How does a binder grip a surface where carboxylates crowd around a few greasy side chains? It has to bury the hydrocarbon without stranding a charge or leaving exposed backbone short of a partner. That is the problem at this site on the DNA translocase FtsK from Vibrio, where an acidic loop lies beside helical surfaces. Nothing here was assayed: the structures and all effects on binding are a model's predictions.

The target sequence is: MPNNQESANNEQADSGENDELDSLFGEARAFVIETRRASVAALQRHFKIGYNRADRIMEQLEITGNVSTVGANGGREVLVAPQEAK

The starting binder, a nanobody, is: QVQLQESGGGLVQAGGSLRLSCAASGHTFSINLVGWFRQAPGKEREFVGAIVFEKDVTSYADSVKDRFTISRDNAKNTVYLEMNNLKPEDTAVYYCAAGRLSRRKVSSPEAYSYWGQGTQVTVSS

Computed backbone of the complex, before any changes:
């Protein structure tokens, strides 16, 4: 049986690395809004970062309402018009 | 614990403007996300907009985009909802909510740990 069950006060800290925006988030947001390219690969190439970091930034763009979830066609839409990025 | 207090609600004519405030106190270092939600009688609570503190990143529901603006005064632990070109459909109790950024969408009430009591906004035609 897995070992767990130690909670001192019923509060659960968010344990993910999503509790702060990535240091590249602002630049990634601007890039995605200006280029309309909402893909992990585009972030990887432009910022020269690994898949896991780019995927996390993309997730942050999604949770903050800048890109859609992955649609049926496998793509994401950019939800912010270019003039709003300023 | 964090306590949230909304203020600034009231009666306003259609086309008018109103600014709501959400003042946070207590363990405010534990929050970096504030959202605004609203609930009209007989309707489900709906997302209005949110701000993430590190870079003041905002997002808005489509129904209020370009009319509502969220901002933050870092020194006062206060978040504002500026509402312009108000419509009767904007009539609702407005709630501020606070939490920490997580993997939950900021439009989801489940992303927020603390809630204010609400302030009534009434837009007459």
């Amino acid at each position: 049986m897995p070992n767990n069950q130690e909670s001192a006060n019923n509060e659960q800290a968010d344990s993910g690395e999503n509790d702060e925006l990535d240091s590249l988030f602002g630049e990634a947001r601007a890039f995605v809004i200006e280029t309309r390219r909402a893909s992990v690969a585009a972030l990887q190439r432009h910022f020269k970062i690994g898949y896991n970091r780019a995927d996390r930034i993309m997730e942050q763009l999604e949770i903050t309402g800048n890109v859609s979830t992955v649609g049926a066609n496998g793509g994401r839409e950019v939800l912010v018009a270019p003039q709003e990025a300023k | 614990q964090v306590q949230l207090q909304e203020s600034g609600g009231g009666l306003v004519q259609a086309g008018g403007s109103l600014r709501l405030s959400c003042a946070a106190s207590g363990h405010t270092f534990s929050i970096n996300l504030v959202g605004w939600f609203r609930q009209a009688p007989g309707k489900e609570r709906e997302f209005v907009g949110a701000i993430v503190f590190e870079k003041d990143v905002t997002s808005y529901a489509d129904s209020v985009k370009d009319r509502f603006t969220i901002s933050r005064d870092n020194a006062k632990n206060t978040v504002y909802l500026e509402m312009n070109n108000l419509k009767p459909e904007d009539t609702a109790v407005y709630y501020c909510a606070a939490g920490r950024l997580s993997r939950r969408k900021v439009s989801s009430p489940e992303a927020y740990s603390y809630w204010g009591q609400g302030t009534q906004v009434t837009v007459s035609s």

Residues are numbered sequentially along each chain, without an antibody numbering scheme. At the outset, the binder's CDR3 sets Arg100, Arg103 and Lys105 against the target's Asp19, Glu59 and Glu62, respectively, while its CDR2 covers the target's Leu21 and Phe25. Every swap is in the binder, and each trial builds on the running best, initially this design.

Trial 1 combines S59H in CDR2 with L101Y and S102V in CDR3, and ranks far lower. The binder's Ser59 normally hydrogen-bonds to the backbone of target Thr64, Leu101 nestles against target Asp19, Leu21 and Ile63, and Ser102 only grazes the surface. The variant cannot be placed reliably. Bulkier side chains may crowd the interface, but no individual swap can be blamed.

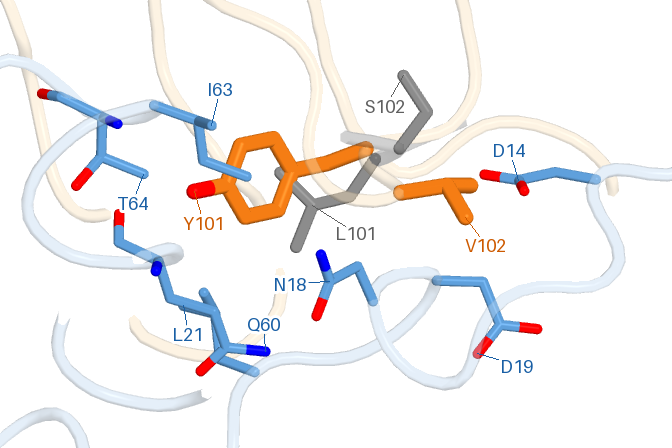
L101Y and S102V near target Asp19, Leu21 and Ile63, with old side chains gray, new ones orange and target residues blue. These views use one predicted model apiece and draw its polar contacts as dashes; the description keeps to bonds found in a majority of the models.

Trial 2 makes K55D in CDR2, and predicted affinity falls sharply. The original lysine just brushes target Asp22, Ser23 and Gly26, and with aspartate no trustworthy complex emerges. Even a light contact can be sensitive to charge: the new carboxylate is plausibly repelled by Asp22 and its acidic neighbors.

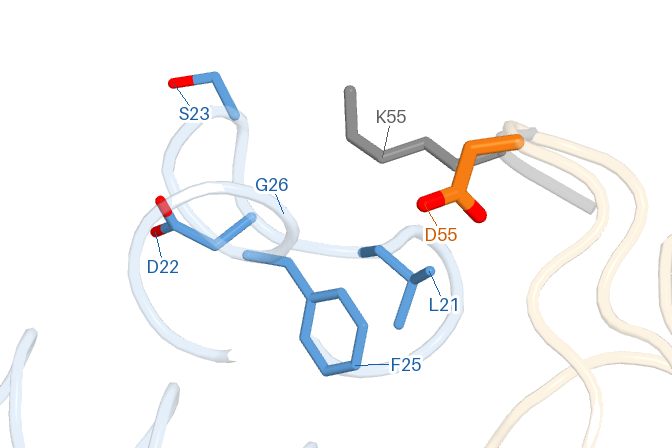
K55D beside target Asp22, Ser23 and Gly26.

With L101A, S102P and R103K together in CDR3, computed binding goes down steeply in trial 3, and the binder's position becomes uncertain. Alanine removes most of the hydrocarbon that meets target Leu21 and Ile63, proline restricts the loop, and lysine changes the reach and geometry of the charge paired with target Glu59. Any of these could be responsible.

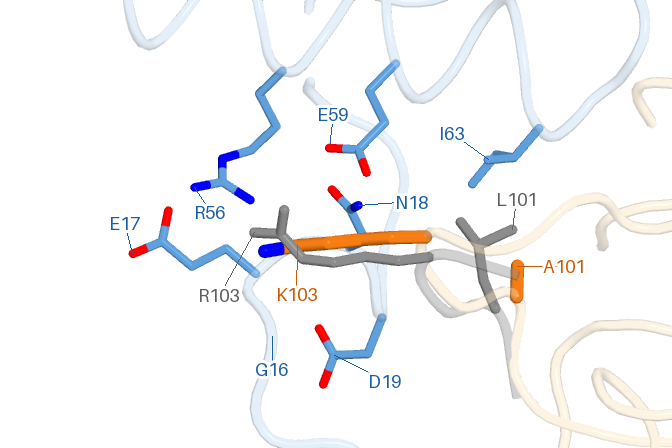
R103K and L101A with target Asp19, Arg56, Glu59 and Ile63.

Trial 4 introduces E54Q in CDR2, and predicted affinity increases. The binder's Glu54 sits close to the like charge of target Glu20. Glutamine, similar in size but neutral, rests against target Leu21 and hydrogen-bonds to its backbone. Relief of repulsion is a likely contributor, and the gain comes even though binder Val106 loses contact with target Thr64. This design becomes the running best.

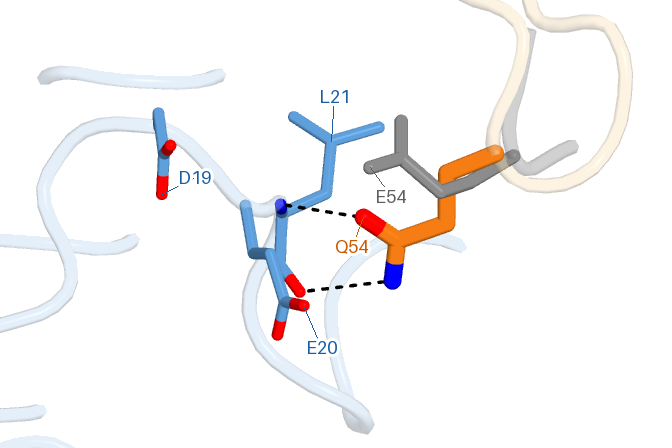
E54Q next to target Asp19, Glu20 and Leu21.

In trial 5, the reversal Q54E comes with R104A and S108N in CDR3, and the design ranks lower. Glutamate keeps both the hydrogen bond and the packing at target Leu21, but again brings its charge near Glu20. Position 104 only skims target Ile63 before and after, position 108 makes no lasting contact, and Val106 regains Thr64. Repulsion fits the preceding trial, although the other swaps may contribute.

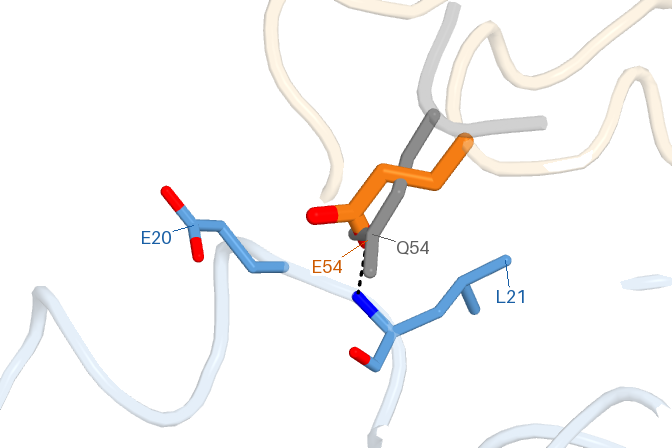
Q54E alongside target Glu20 and Leu21.

Trial 6 tests L101R alone, and predicted affinity decreases greatly. In the running best, this leucine lies against target Asp19, Glu20 and Leu21; with arginine, the model finds no convincing arrangement. A positive charge might seem suited to such acidic neighbors, but the spot appears to need a compact, nonpolar side chain.

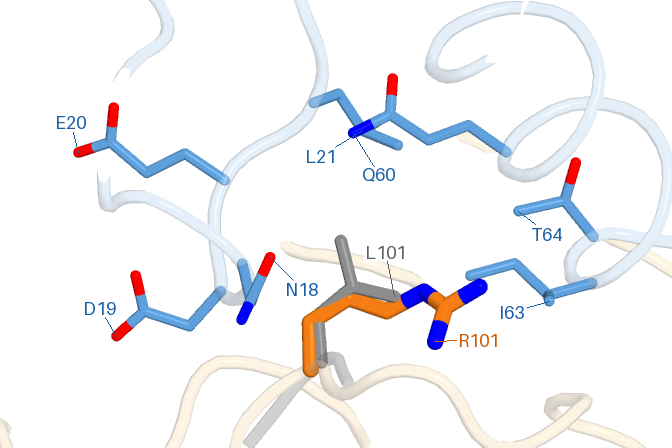
L101R among target Asp19, Glu20, Leu21 and Ile63.

R100N, one position earlier in CDR3, sends computed binding far down in trial 7. Arg100 lies along target Asp19 and forms a salt bridge with it, whereas the asparagine variant has no dependable placement. Shorter and uncharged, asparagine cannot reproduce that pairing, which suggests that the arginine anchors the binder to the acidic loop.

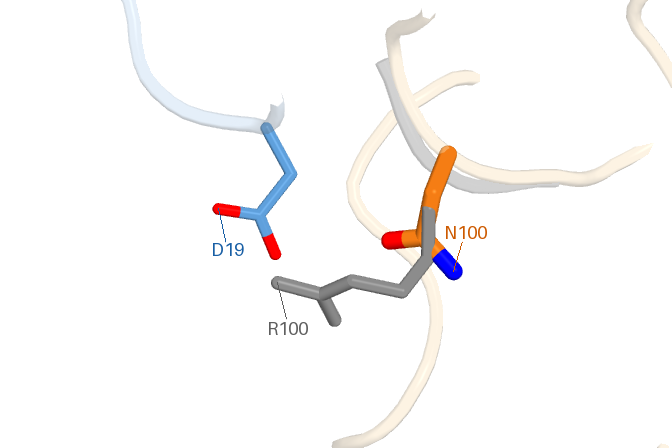
R100N with target Asp19.

Trial 8 makes Q54L and ranks much lower. Leucine leans against target Glu20 but gives up glutamine's packing and backbone hydrogen bond at Leu21, and the return of Val106 to target Thr64 does not compensate. Being neutral is evidently not enough at position 54; a polar tip that can engage the backbone seems to matter too.

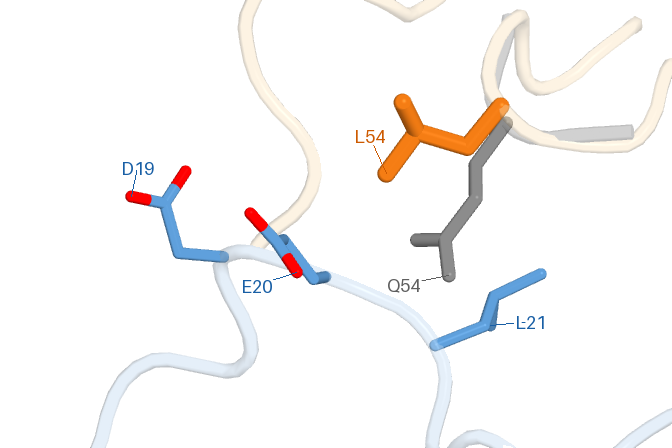
Q54L beside target Asp19, Glu20 and Leu21.

Trial 9 brings together N32Y in CDR1, S59G and L101V, and predicted affinity falls a long way. The binder's Asn32 and Ser59 normally hydrogen-bond to the target backbone at Asp19 and Thr64. These swaps replace the amide with a large ring, delete the serine hydroxyl and shorten the side chain meeting target Leu21. No credible complex results, so their effects cannot be separated.

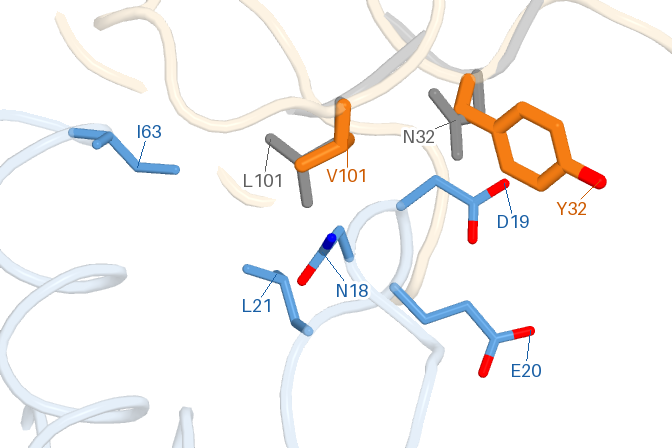
L101V and N32Y near target Asp19, Glu20 and Leu21.

With Q54P in trial 10, computed binding goes down heavily, and the model cannot settle on a placement. Proline has no side-chain group to replace glutamine's hydrogen bond to target Leu21, and its ring may also distort CDR2.

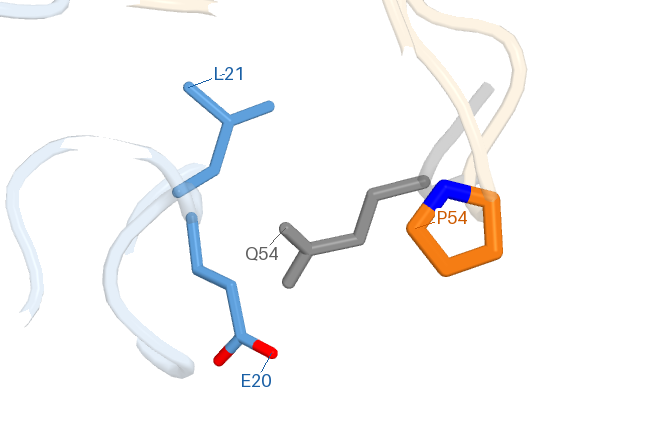
Q54P next to target Glu20 and Leu21.

Trial 11 swaps in R103F, and the design ranks far lower. Arg103 both lies against target Glu59 and pairs with its charge. Phenylalanine offers surface area but nothing for a carboxylate, which probably explains why this variant is not docked with any certainty.

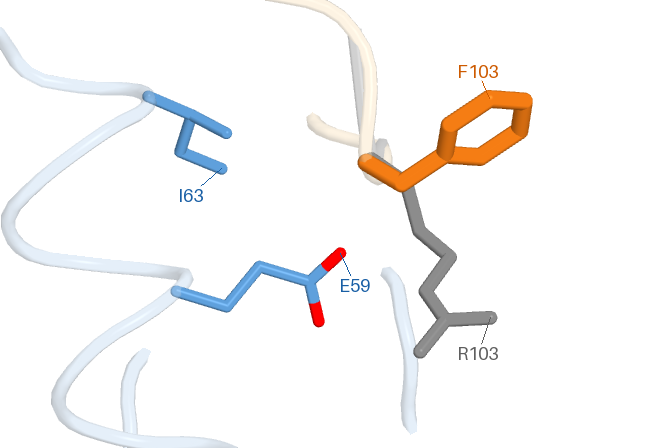
R103F by target Glu59 and Ile63.

Trial 12 joins K55M in CDR2 to S108N and E110K in CDR3, and predicted affinity rises. Lys55 has no persistent target contact in the running best, but methionine settles against target Leu21 and Phe25, a natural fit for a flexible, nonpolar chain. The binder's framework Lys65 also recovers a hydrogen bond to the backbone of target Leu79. Positions 108 and 110 stay out of regular contact, though E110K could help by making the binder more positive. The credit belongs to the set, and all three swaps enter the running best.

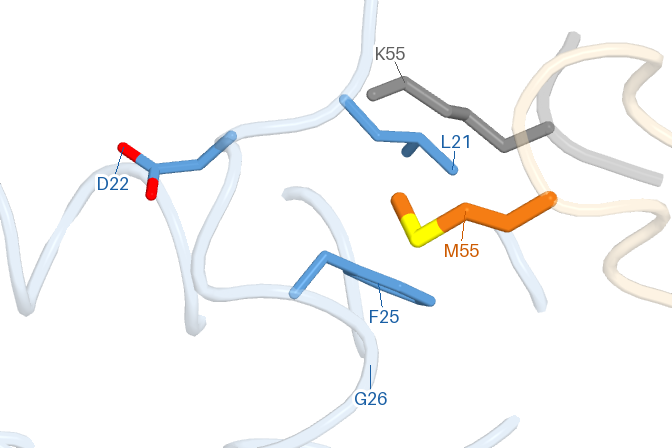
K55M with target Leu21, Asp22 and Phe25.

For V106L in CDR3, trial 13 shows computed binding going up. Both residues form a hydrogen bond between their own backbone and that of target Ile63. Valine also presses against Ile63 and Thr64, while leucine's packing is confined to Thr64, so the contacts alone do not explain the gain. The swap is carried forward.

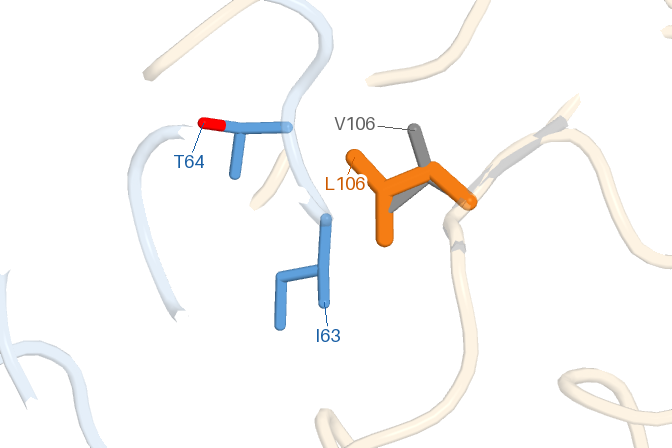
V106L beside target Ile63 and Thr64.

Trial 14 changes CDR2 with V52M, V57I and T58Y, and predicted affinity decreases. Met52 still meets target Leu21, but Ile57 keeps only Phe25 where valine also reaches Leu21. Binder Met55 loses Leu21 as well and picks up target Ser23, while position 58 remains unengaged. The larger side chains together appear to loosen the cluster around Leu21.

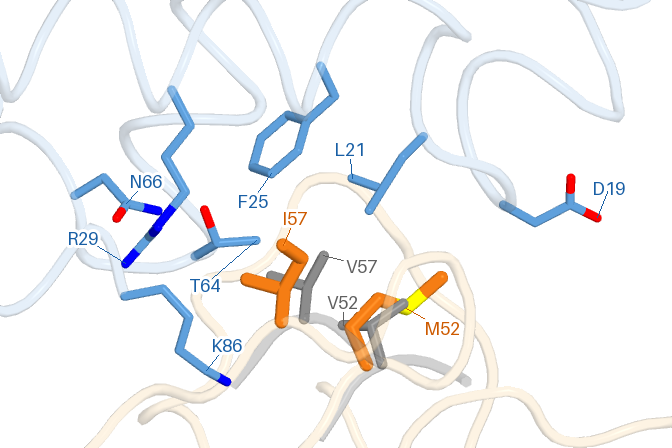
V57I and V52M near target Leu21 and Phe25.

L101I, in trial 15, ranks lower. Isoleucine touches the same target residues as leucine: Asp19, Glu20 and Leu21. Binder Arg100 even gains a hydrogen bond to the backbone of Asp19 and a salt bridge to Glu20, while Lys105 stops resting against target Glu62. Branching nearer the backbone may shift CDR3, though the contacts give no clear verdict.

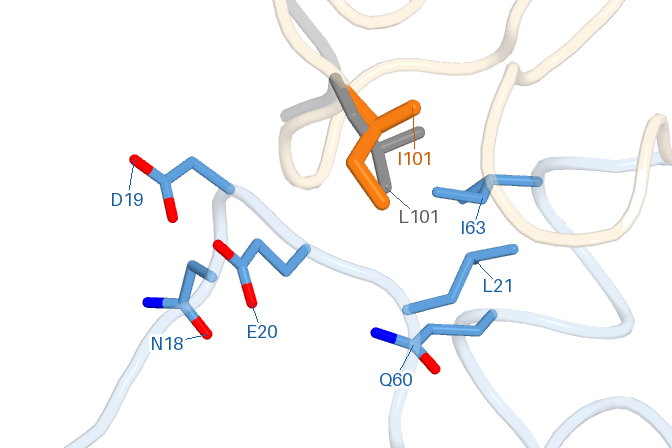
L101I among target Asp19, Glu20, Leu21 and Ile63.

Trial 16 combines D56F and T58S in CDR2 with S102E in CDR3, and predicted affinity falls markedly. Unlike the aspartate it replaces, Phe56 reaches target Phe25 and Arg29, but binder Met55 loses Phe25 and Lys105 loses Glu62. Ser58 and Glu102 only graze target Thr64 and Ile63, respectively. The ring may displace a useful contact, and the glutamate adds negative charge near an acidic surface, but neither effect is isolated.

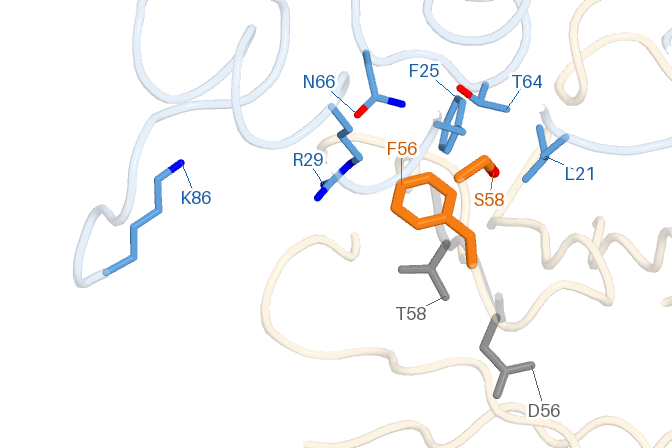
D56F and T58S with target Phe25, Arg29 and Thr64.

The best design overall is the one from trial 13, carrying E54Q, K55M, V106L, S108N and E110K. It ranks far higher than the start, and its interface is predicted with confidence.

Its sequence is: QVQLQESGGGLVQAGGSLRLSCAASGHTFSINLVGWFRQAPGKEREFVGAIVFQMDVTSYADSVKDRFTISRDNAKNTVYLEMNNLKPEDTAVYYCAAGRLSRRKLSNPKAYSYWGQGTQVTVSS

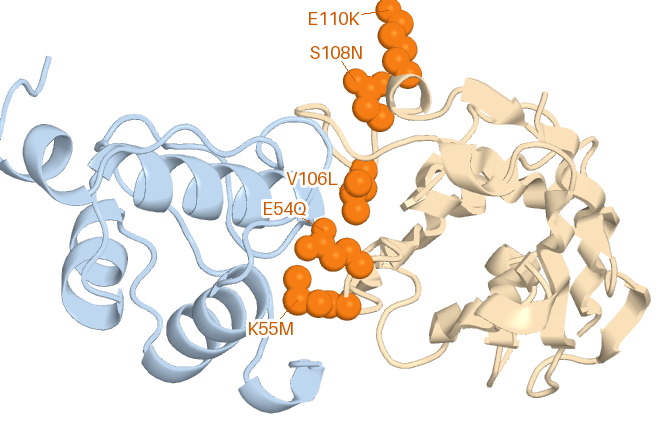
The final complex, with the target pale blue, the binder pale orange and side chains that differ from the start as orange spheres.

The predictions favor a binder that answers this target's acids at specific points. That means arginine at position 100 for target Asp19 and at 103 for Glu59, with Lys105 lying against Glu62. Around target Leu21 and Phe25, they favor closely fitted nonpolar side chains: Val52, Met55, Val57 and especially Leu101, where even isoleucine ranks lower. Leucine is also preferred to valine at 106, beside target Thr64.

Position 54 does best with a neutral, polar side chain that can hydrogen-bond to the backbone of target Leu21. The binder's Asn32, Ser59 and Lys65 supply further hydrogen bonds to the target backbone, though none is tested alone. The changes to avoid, on these predictions, are acids at 54 or 55, leucine or proline at 54, arginine at 101, loss of the charge at 100 or 103, and extra bulk that disturbs the CDR2 cluster.